# Fitting a minibinder to a KTSC domain-containing protein

A phenylalanine sits on a short helix of the KTSC domain-containing protein from Polaribacter atrinae, directly beside an aspartate. Together with nearby strands and loops, this greasy ring and its charged neighbour formed the site for a 91-residue minibinder.

Target sequence: MKKKYLLIVILFLSFNTFSQKTKCEDLIKYAKEESFYNEEISSYELSESSWLKKVKAYHFRNNSTLIIAEIKLKNSYETKKYVFCGVSFDTWVIFKTSVNQHNTTYGERFHKYIFNNKCDCN

Starting binder: SELTPEERDDRRVAALLRRLKRARKIGERVLREAGIDSPKAAFKIRSRANLGILIKAAESDDVEADADDPEVSAMTEAEFRKALAEYRAQQ

This is the structural model for those sequences.
């Protein structure tokens, strides 16, 4: 193997070895402290969902939104808190309403637009 | 061969996202001209305007209209000016 390729492999492995995930609670703390606006979808509005129990959004200057949702665990009365990143404010606005989407619920729109954007955190 | 309801919704949402992206530029101008320099105030006004844009698009039955169309742009600006006026009335 050429020294050039070996060096690249060593650098790549070293970088991965030192990487650590951010704690989800630290992202939540950051959102509470640094967002410019927050809002919550009420439990009344979510009453039709068997699984989506709470949704709160924290909006930032760069058009991004951090979302905290409480989702019912399978075969349990308990919920778990999940954090979602990488959702734009525009996408959040689309999620909030069904006026331009046929017969959709908050749960259906959450699954379609938000659910696949879990933050990379512990 | 016809679009499913879901496929039609996807096309409508894509068009609305283009409108909201254009609305961000129009809104930045309207708020700058009005002297709104508080980020929180600007965000509240933008939130209300975006909701109005979505409602107007649904009412017009022309959601997929070109966001650059002068008539569409004028409607977008009107929603921002309405949201600004509502914000000022509450201060």

The structures and outcomes here all came from computation, and none was measured in an assay.

The binder's first helix ran past the target's D90, I94 and Q101, while its second met Y37, H59, F89 and V93. Every substitution below is in the binder, and each variant was built on the best design so far.

## D9->Y + R24->N

Were the binder to take on D9->Y + R24->N, the predicted result would be a large loss of binding. In the first helix, D9 had hydrogen-bonded to the target's H102, and R24 had formed a salt bridge with the target's D90. Asparagine is too short and uncharged to replace that bridge, though the variant gave no reliable structure to confirm the cause.

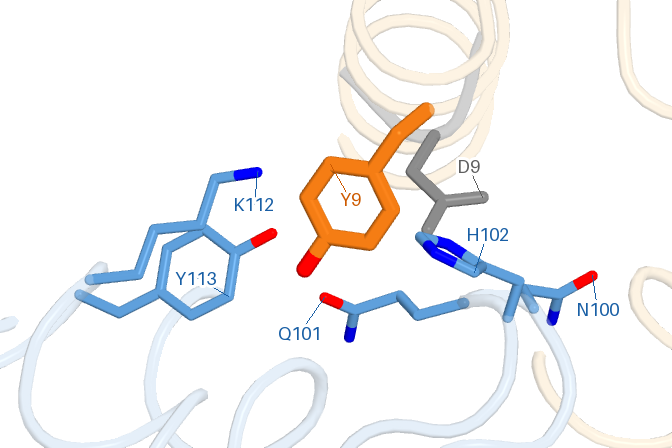
D9->Y overlaid on the earlier pose near the target's Q101 and H102, with the old side chain gray, the new one orange and target residues blue. Each close-up shows one of several predicted models, with close polar atoms joined by dashes; the text follows the consensus of the predictions, so the two can differ.

## L16->K + L20->K

With L16->K + L20->K, the complex was predicted to be far less stable. These first-helix leucines had rested against the target, L16 on I94 and N100, and L20 on D90. The binder could no longer be placed with certainty. Burying charges around I94 may have cost more than any attraction to D90 repaid.

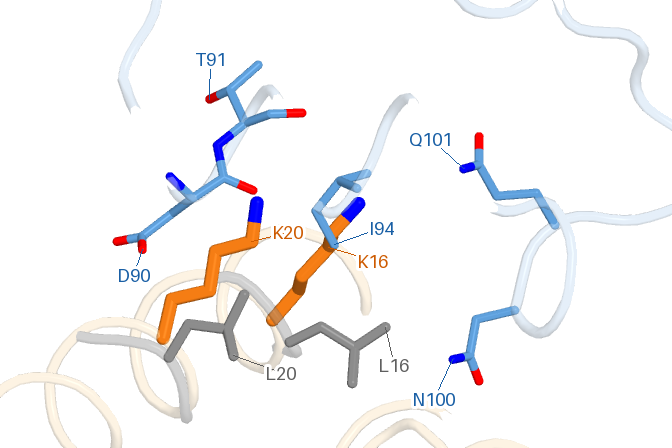
L16->K + L20->K overlaid on the earlier pose beside the target's D90, I94 and N100.

## R12->G + P39->S

R12->G + P39->S made the modelled binding much worse. The binder's R12 had hydrogen-bonded to the target's N100, and P39, in the second helix, had leaned on the target's R61. The new pose was uncertain, but glycine offers no side chain for that bond and tends to loosen helices.

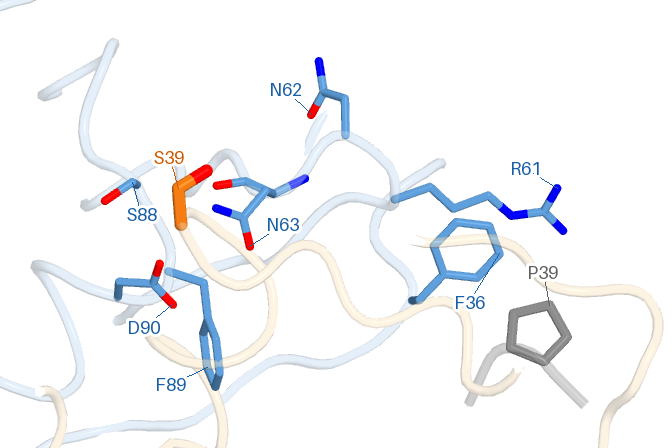
P39->S overlaid on the earlier pose near the target's F36, R61 and N63.

## N50->F + L54->M

Against the target, the N50->F + L54->M form was predicted to perform far worse than the best design so far. In the second helix, N50 had only grazed the target's F89, D90 and V93, while L54 had touched V93 and hydrogen-bonded through its backbone to N100. With no dependable pose, the loss went unexplained.

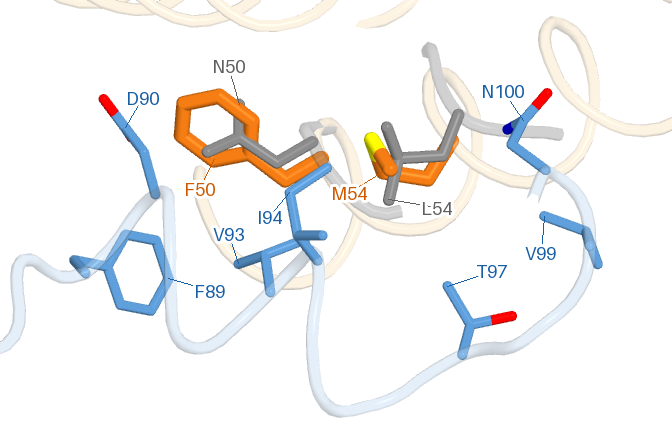
N50->F + L54->M overlaid on the earlier pose along the target's F89, D90, V93 and N100.

## L17->N + K40->M

Compared with the best design so far, L17->N + K40->M produced roughly equivalent predicted binding. N17 kept leucine's contact with the target's I94 but lost D90. M40 reached the target's Y37, where lysine had merely brushed F36. Small gains and losses elsewhere may also have cancelled, and the starting design stayed in place.

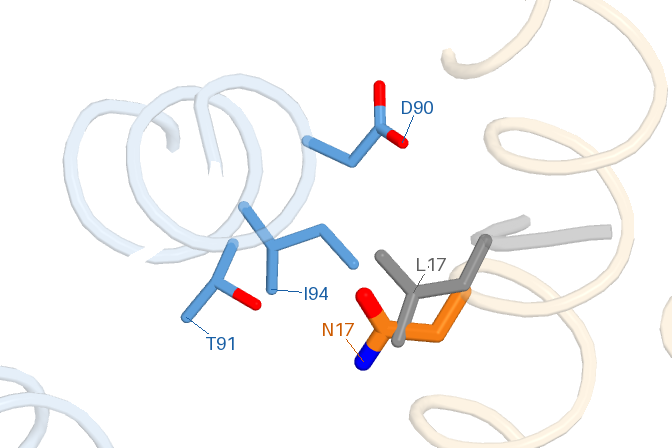
L17->N beside the target's D90, T91 and I94.

## R12->H + K44->I

Giving the binder R12->H + K44->I led to a large predicted loss of binding. R12 had reached the target's N100, and K44 had lain against the target's Y37. Both replacements are shorter and may have fallen short of those partners, although no trustworthy pose emerged to check.

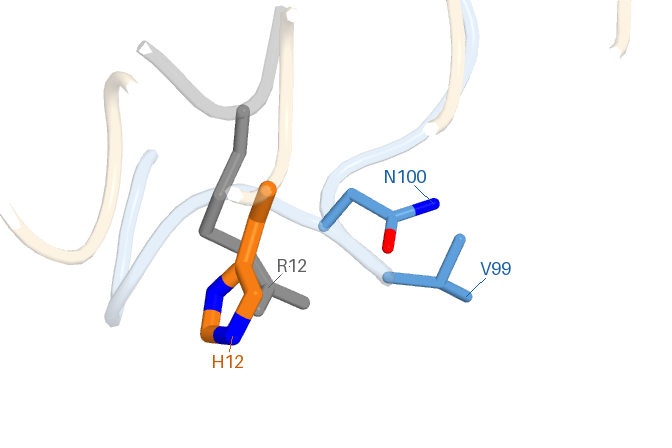
R12->H overlaid on the earlier pose near the target's V99 and N100.

## D9->E + F43->Y

Once the binder acquired D9->E + F43->Y, the modelled complex was less stable. D9 had bonded to the target's H102, and F43 had nestled among the target's Y37, H59 and F89. These were modest changes, an extra methylene and an extra hydroxyl, yet the pose became uncertain and neither could be singled out.

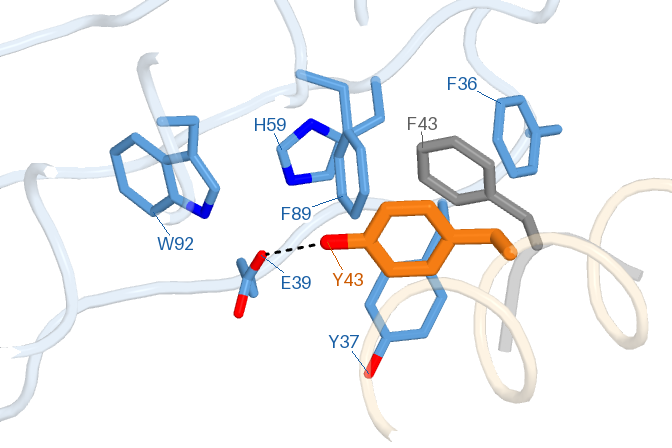
F43->Y among the target's Y37, H59 and F89.

## K40->E + N50->Y

K40->E + N50->Y made the binder's predicted grip on the target far better. E40, like the lysine before it, hardly met the target's F36. Y50 turned asparagine's glancing contacts into real packing against the target's F89, D90 and V93, and added a hydrogen bond to D90, while the binder's L54 lost V93.

Tyrosine suits such a spot, with a ring for the nonpolar surface and a hydroxyl for the carboxylate. That made Y50 the likelier contributor, though it was not tested alone. Both substitutions were carried forward.

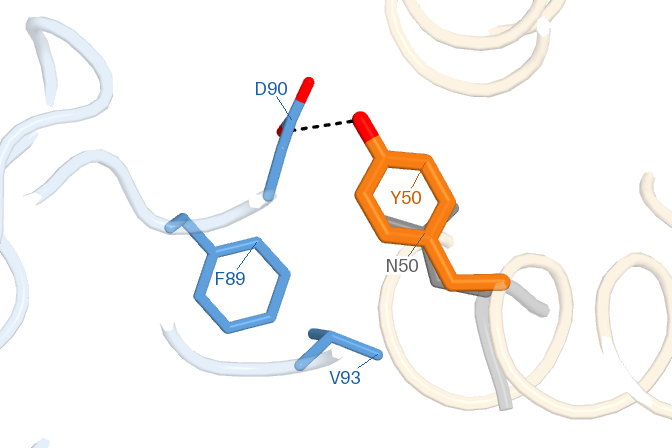
N50->Y against the target's F89, D90 and V93.

## F43->Y + R46->F

The F43->Y + R46->F form performed far worse in the prediction than the best design so far. Y43 kept the ring's contacts and added hydrogen bonds to the target's E39 and H59. F46, however, gave up arginine's hydrogen bond to the target's N63 and scarcely reached F89. Those losses pointed to position 46, where a plain ring cannot supply a polar tip.

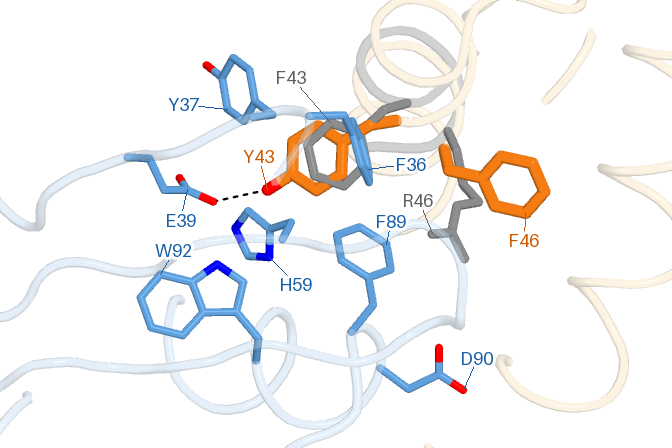
F43->Y + R46->F near the target's E39, H59, F89 and D90.

## P39->Y + I55->W

P39->Y + I55->W produced about the same computed binding as the best design so far. Y39 kept the target's R61, added a hydrogen bond to its backbone and touched F36. W55 reached the target's V99, where isoleucine had made no steady contact. The binder's R46 slipped off F89, perhaps offsetting the gains, and neither substitution was kept.

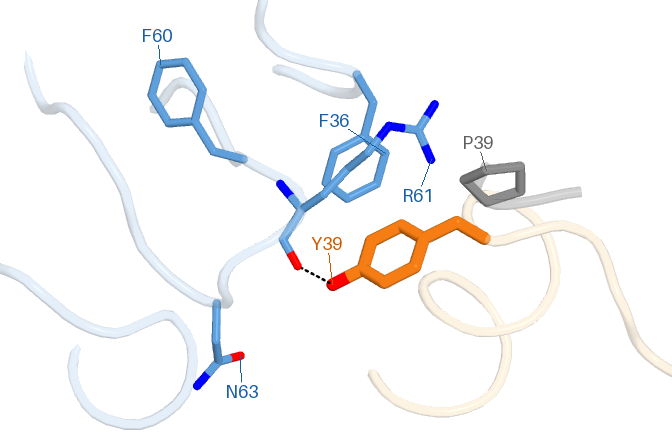
P39->Y near the target's F36, F60 and R61.

## L20->Y + P39->Q

Were the binder to adopt L20->Y + P39->Q, it would be expected to lose much of its binding. L20 had sat against the target's D90, and P39 against R61. Tyrosine may have been too bulky for leucine's space, but the placement was too doubtful to tell.

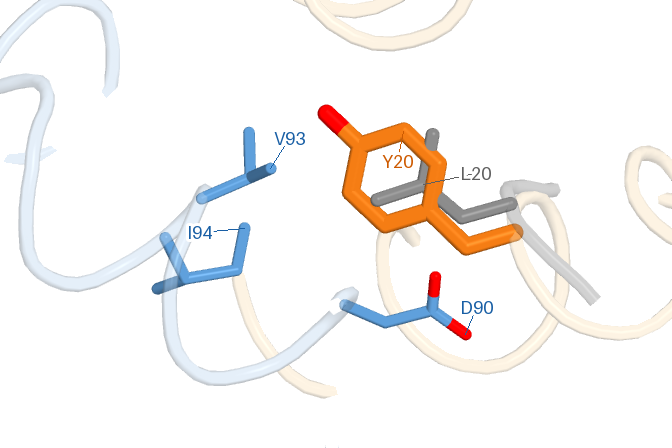
L20->Y beside the target's D90, V93 and I94.

## E6->D + R46->H

With E6->D + R46->H, the predicted complex was much less stable. The first helix's E6 had formed a salt bridge with the target's K112, and R46 had engaged the target's N63 and F89. No firm pose resulted. Both substitutions shortened a polar side chain, plausibly leaving its partner out of reach.

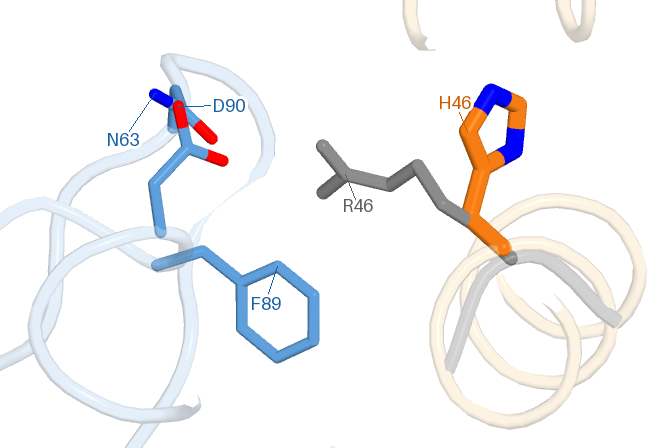
R46->H near the target's N63, F89 and D90.

## P39->I + Y50->H

P39->I + Y50->H left the binder far worse at binding in the model. I39 kept the target's R61 and added F36. H50 still hydrogen-bonded to the target's D90 and touched F89 and V93, but no longer pressed against D90. Nearby, the binder's R46 lost F89, while S47 and L54 gained contacts. The smaller ring may have filled the site less well, though these shifts hardly explained so large a drop.

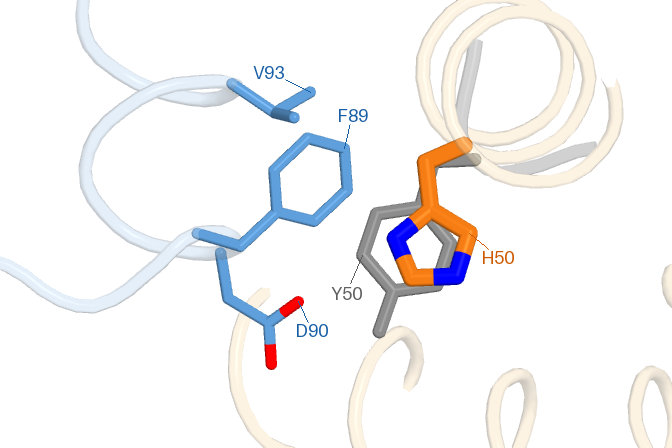
Y50->H against the target's F89, D90 and V93.

## S47->E + L54->A

Against the target, the S47->E + L54->A form was predicted to do worse than the best design so far. Serine had only skimmed the target's F89, whereas E47 lay against it and formed a salt bridge with K96, albeit close to the like-charged E39. A54 lost the backbone hydrogen bond to the target's N100, and the binder's Y50 lost its bond to D90. Since alanine retains the backbone, the missing bulk probably let the helix shift.

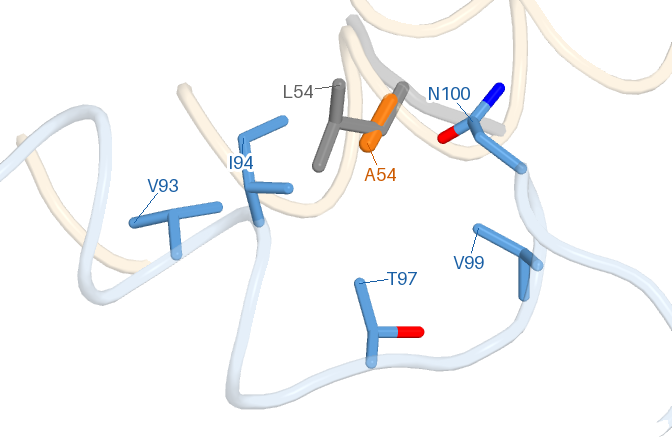
L54->A near the target's V93, I94, V99 and N100.

## V13->P + L51->I

Set beside the best design so far, V13->P + L51->I produced far looser predicted binding. V13 had fitted against the target's I94, Q101 and Y113, whereas P13 touched only K112 and Y113. The binder's D10 also lost its salt bridge to K112. Position 51 made no steady contact either way, so proline distorting the first helix seemed the likelier cause.

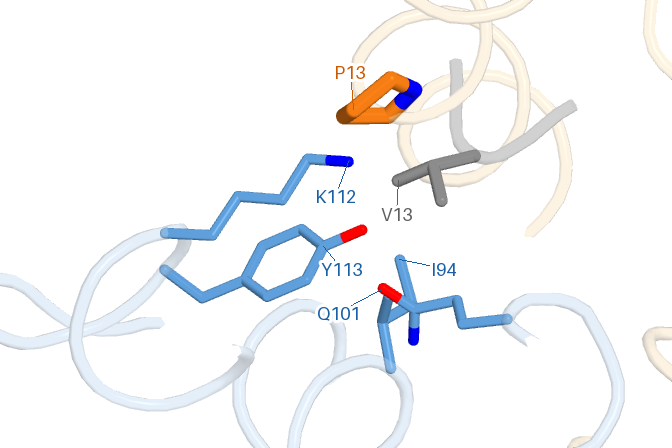
V13->P among the target's I94, Q101, K112 and Y113.

## D9->P + K21->M

Introducing D9->P + K21->M brought a large loss of predicted binding. D9 had contacted the target's Q101 and H102, while K21 had been only marginally near D90. The resulting pose was unreliable, but proline removes the carboxylate and could also have disturbed the first helix.

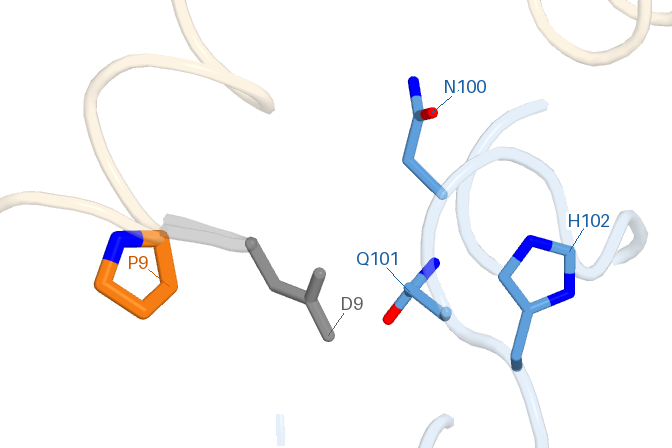
D9->P near the target's N100, Q101 and H102.

## F43->Y + S47->E

When the binder acquired F43->Y + S47->E, the complex was predicted to be more stable. Y43 retained the target's F36, H59 and F89, let go of Y37, and hydrogen-bonded to the backbone of F60 and to N63. Replacing a serine that made little contact, E47 met the target's F89, formed a salt bridge with K96 and hydrogen-bonded to Y37, despite the nearby E39. The binder's K44 also settled against Y37.

Each substitution had appeared in losing variants with other partners. Here they may have complemented each other, with E47 taking up the target tyrosine that Y43 released. Both were carried forward.

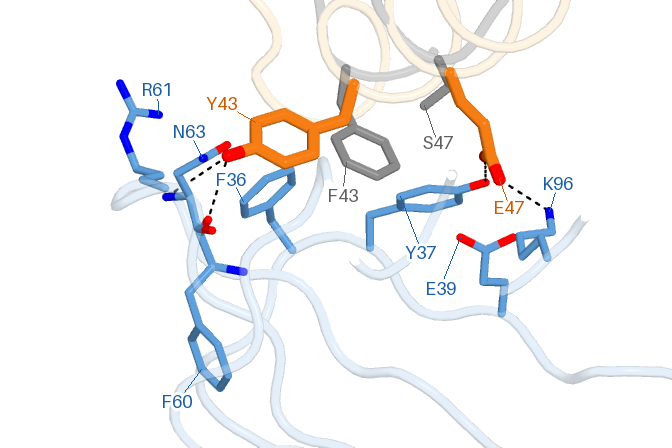
F43->Y + S47->E among the target's Y37, E39, F60, N63 and K96.

## K44->I + E47->Y

K44->I + E47->Y made the expected binding far worse. K44 and E47 had both engaged the target's Y37, and E47 had paired with K96. Tyrosine cannot form that salt bridge. Still, no convincing pose emerged, and K44->I had also featured in an earlier loss, so either could have been responsible.

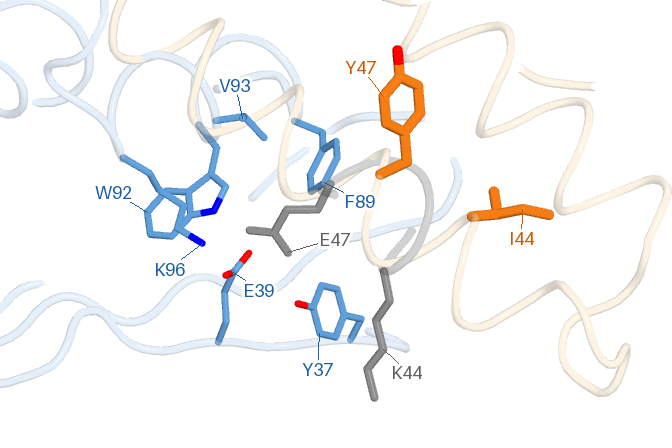
K44->I + E47->Y overlaid on the earlier pose near the target's Y37, F89 and K96.

## The final design

The best design overall carried K40->E + F43->Y + S47->E + N50->Y, all in the second helix. It had a confidently modelled interface and was predicted to bind far better than the start.

Final binder: SELTPEERDDRRVAALLRRLKRARKIGERVLREAGIDSPEAAYKIRERAYLGILIKAAESDDVEADADDPEVSAMTEAEFRKALAEYRAQQ

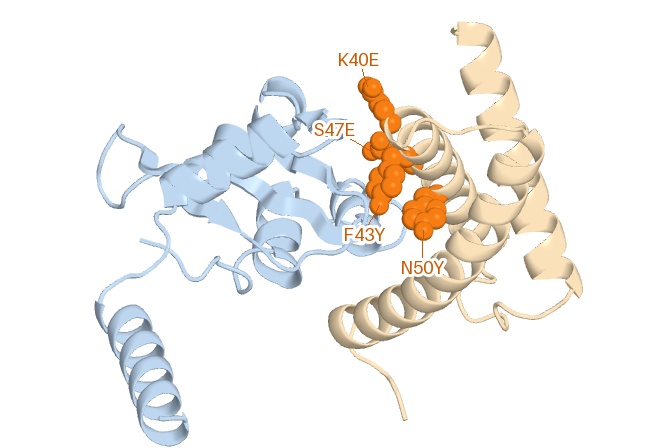
The whole final complex, with the target pale blue, the binder pale orange and side chains that differ from the start as orange spheres.

## What this target wants

The predictions favored surrounding the target's F89 with side chains that both pack and make polar bonds. The binder's Y50 covered F89 and V93 while bonding to D90, and R46 reached N63 and formed a salt bridge with D90. Y43 and E47 were favored as a pair, linking F89 to the neighbouring strands and K96, with E40 and K44 against Y37.

Around the target's I94, the models favored compact nonpolar residues: the binder's V13, L20 and L54. L17 lay there too, although a variant with asparagine held level. Toward the edge, the binder's D10 paired with the target's K112.

The predictions argued against proline within the first helix, lysines at 16 and 20 together, and replacing R46 or shrinking Y50 or L54. Variants altering D9, R12 or K44 also fared poorly, while extra aromatic bulk at 39 and 55 brought no net gain. Because every substitution came with a partner, these preferences remain inferences about individual positions.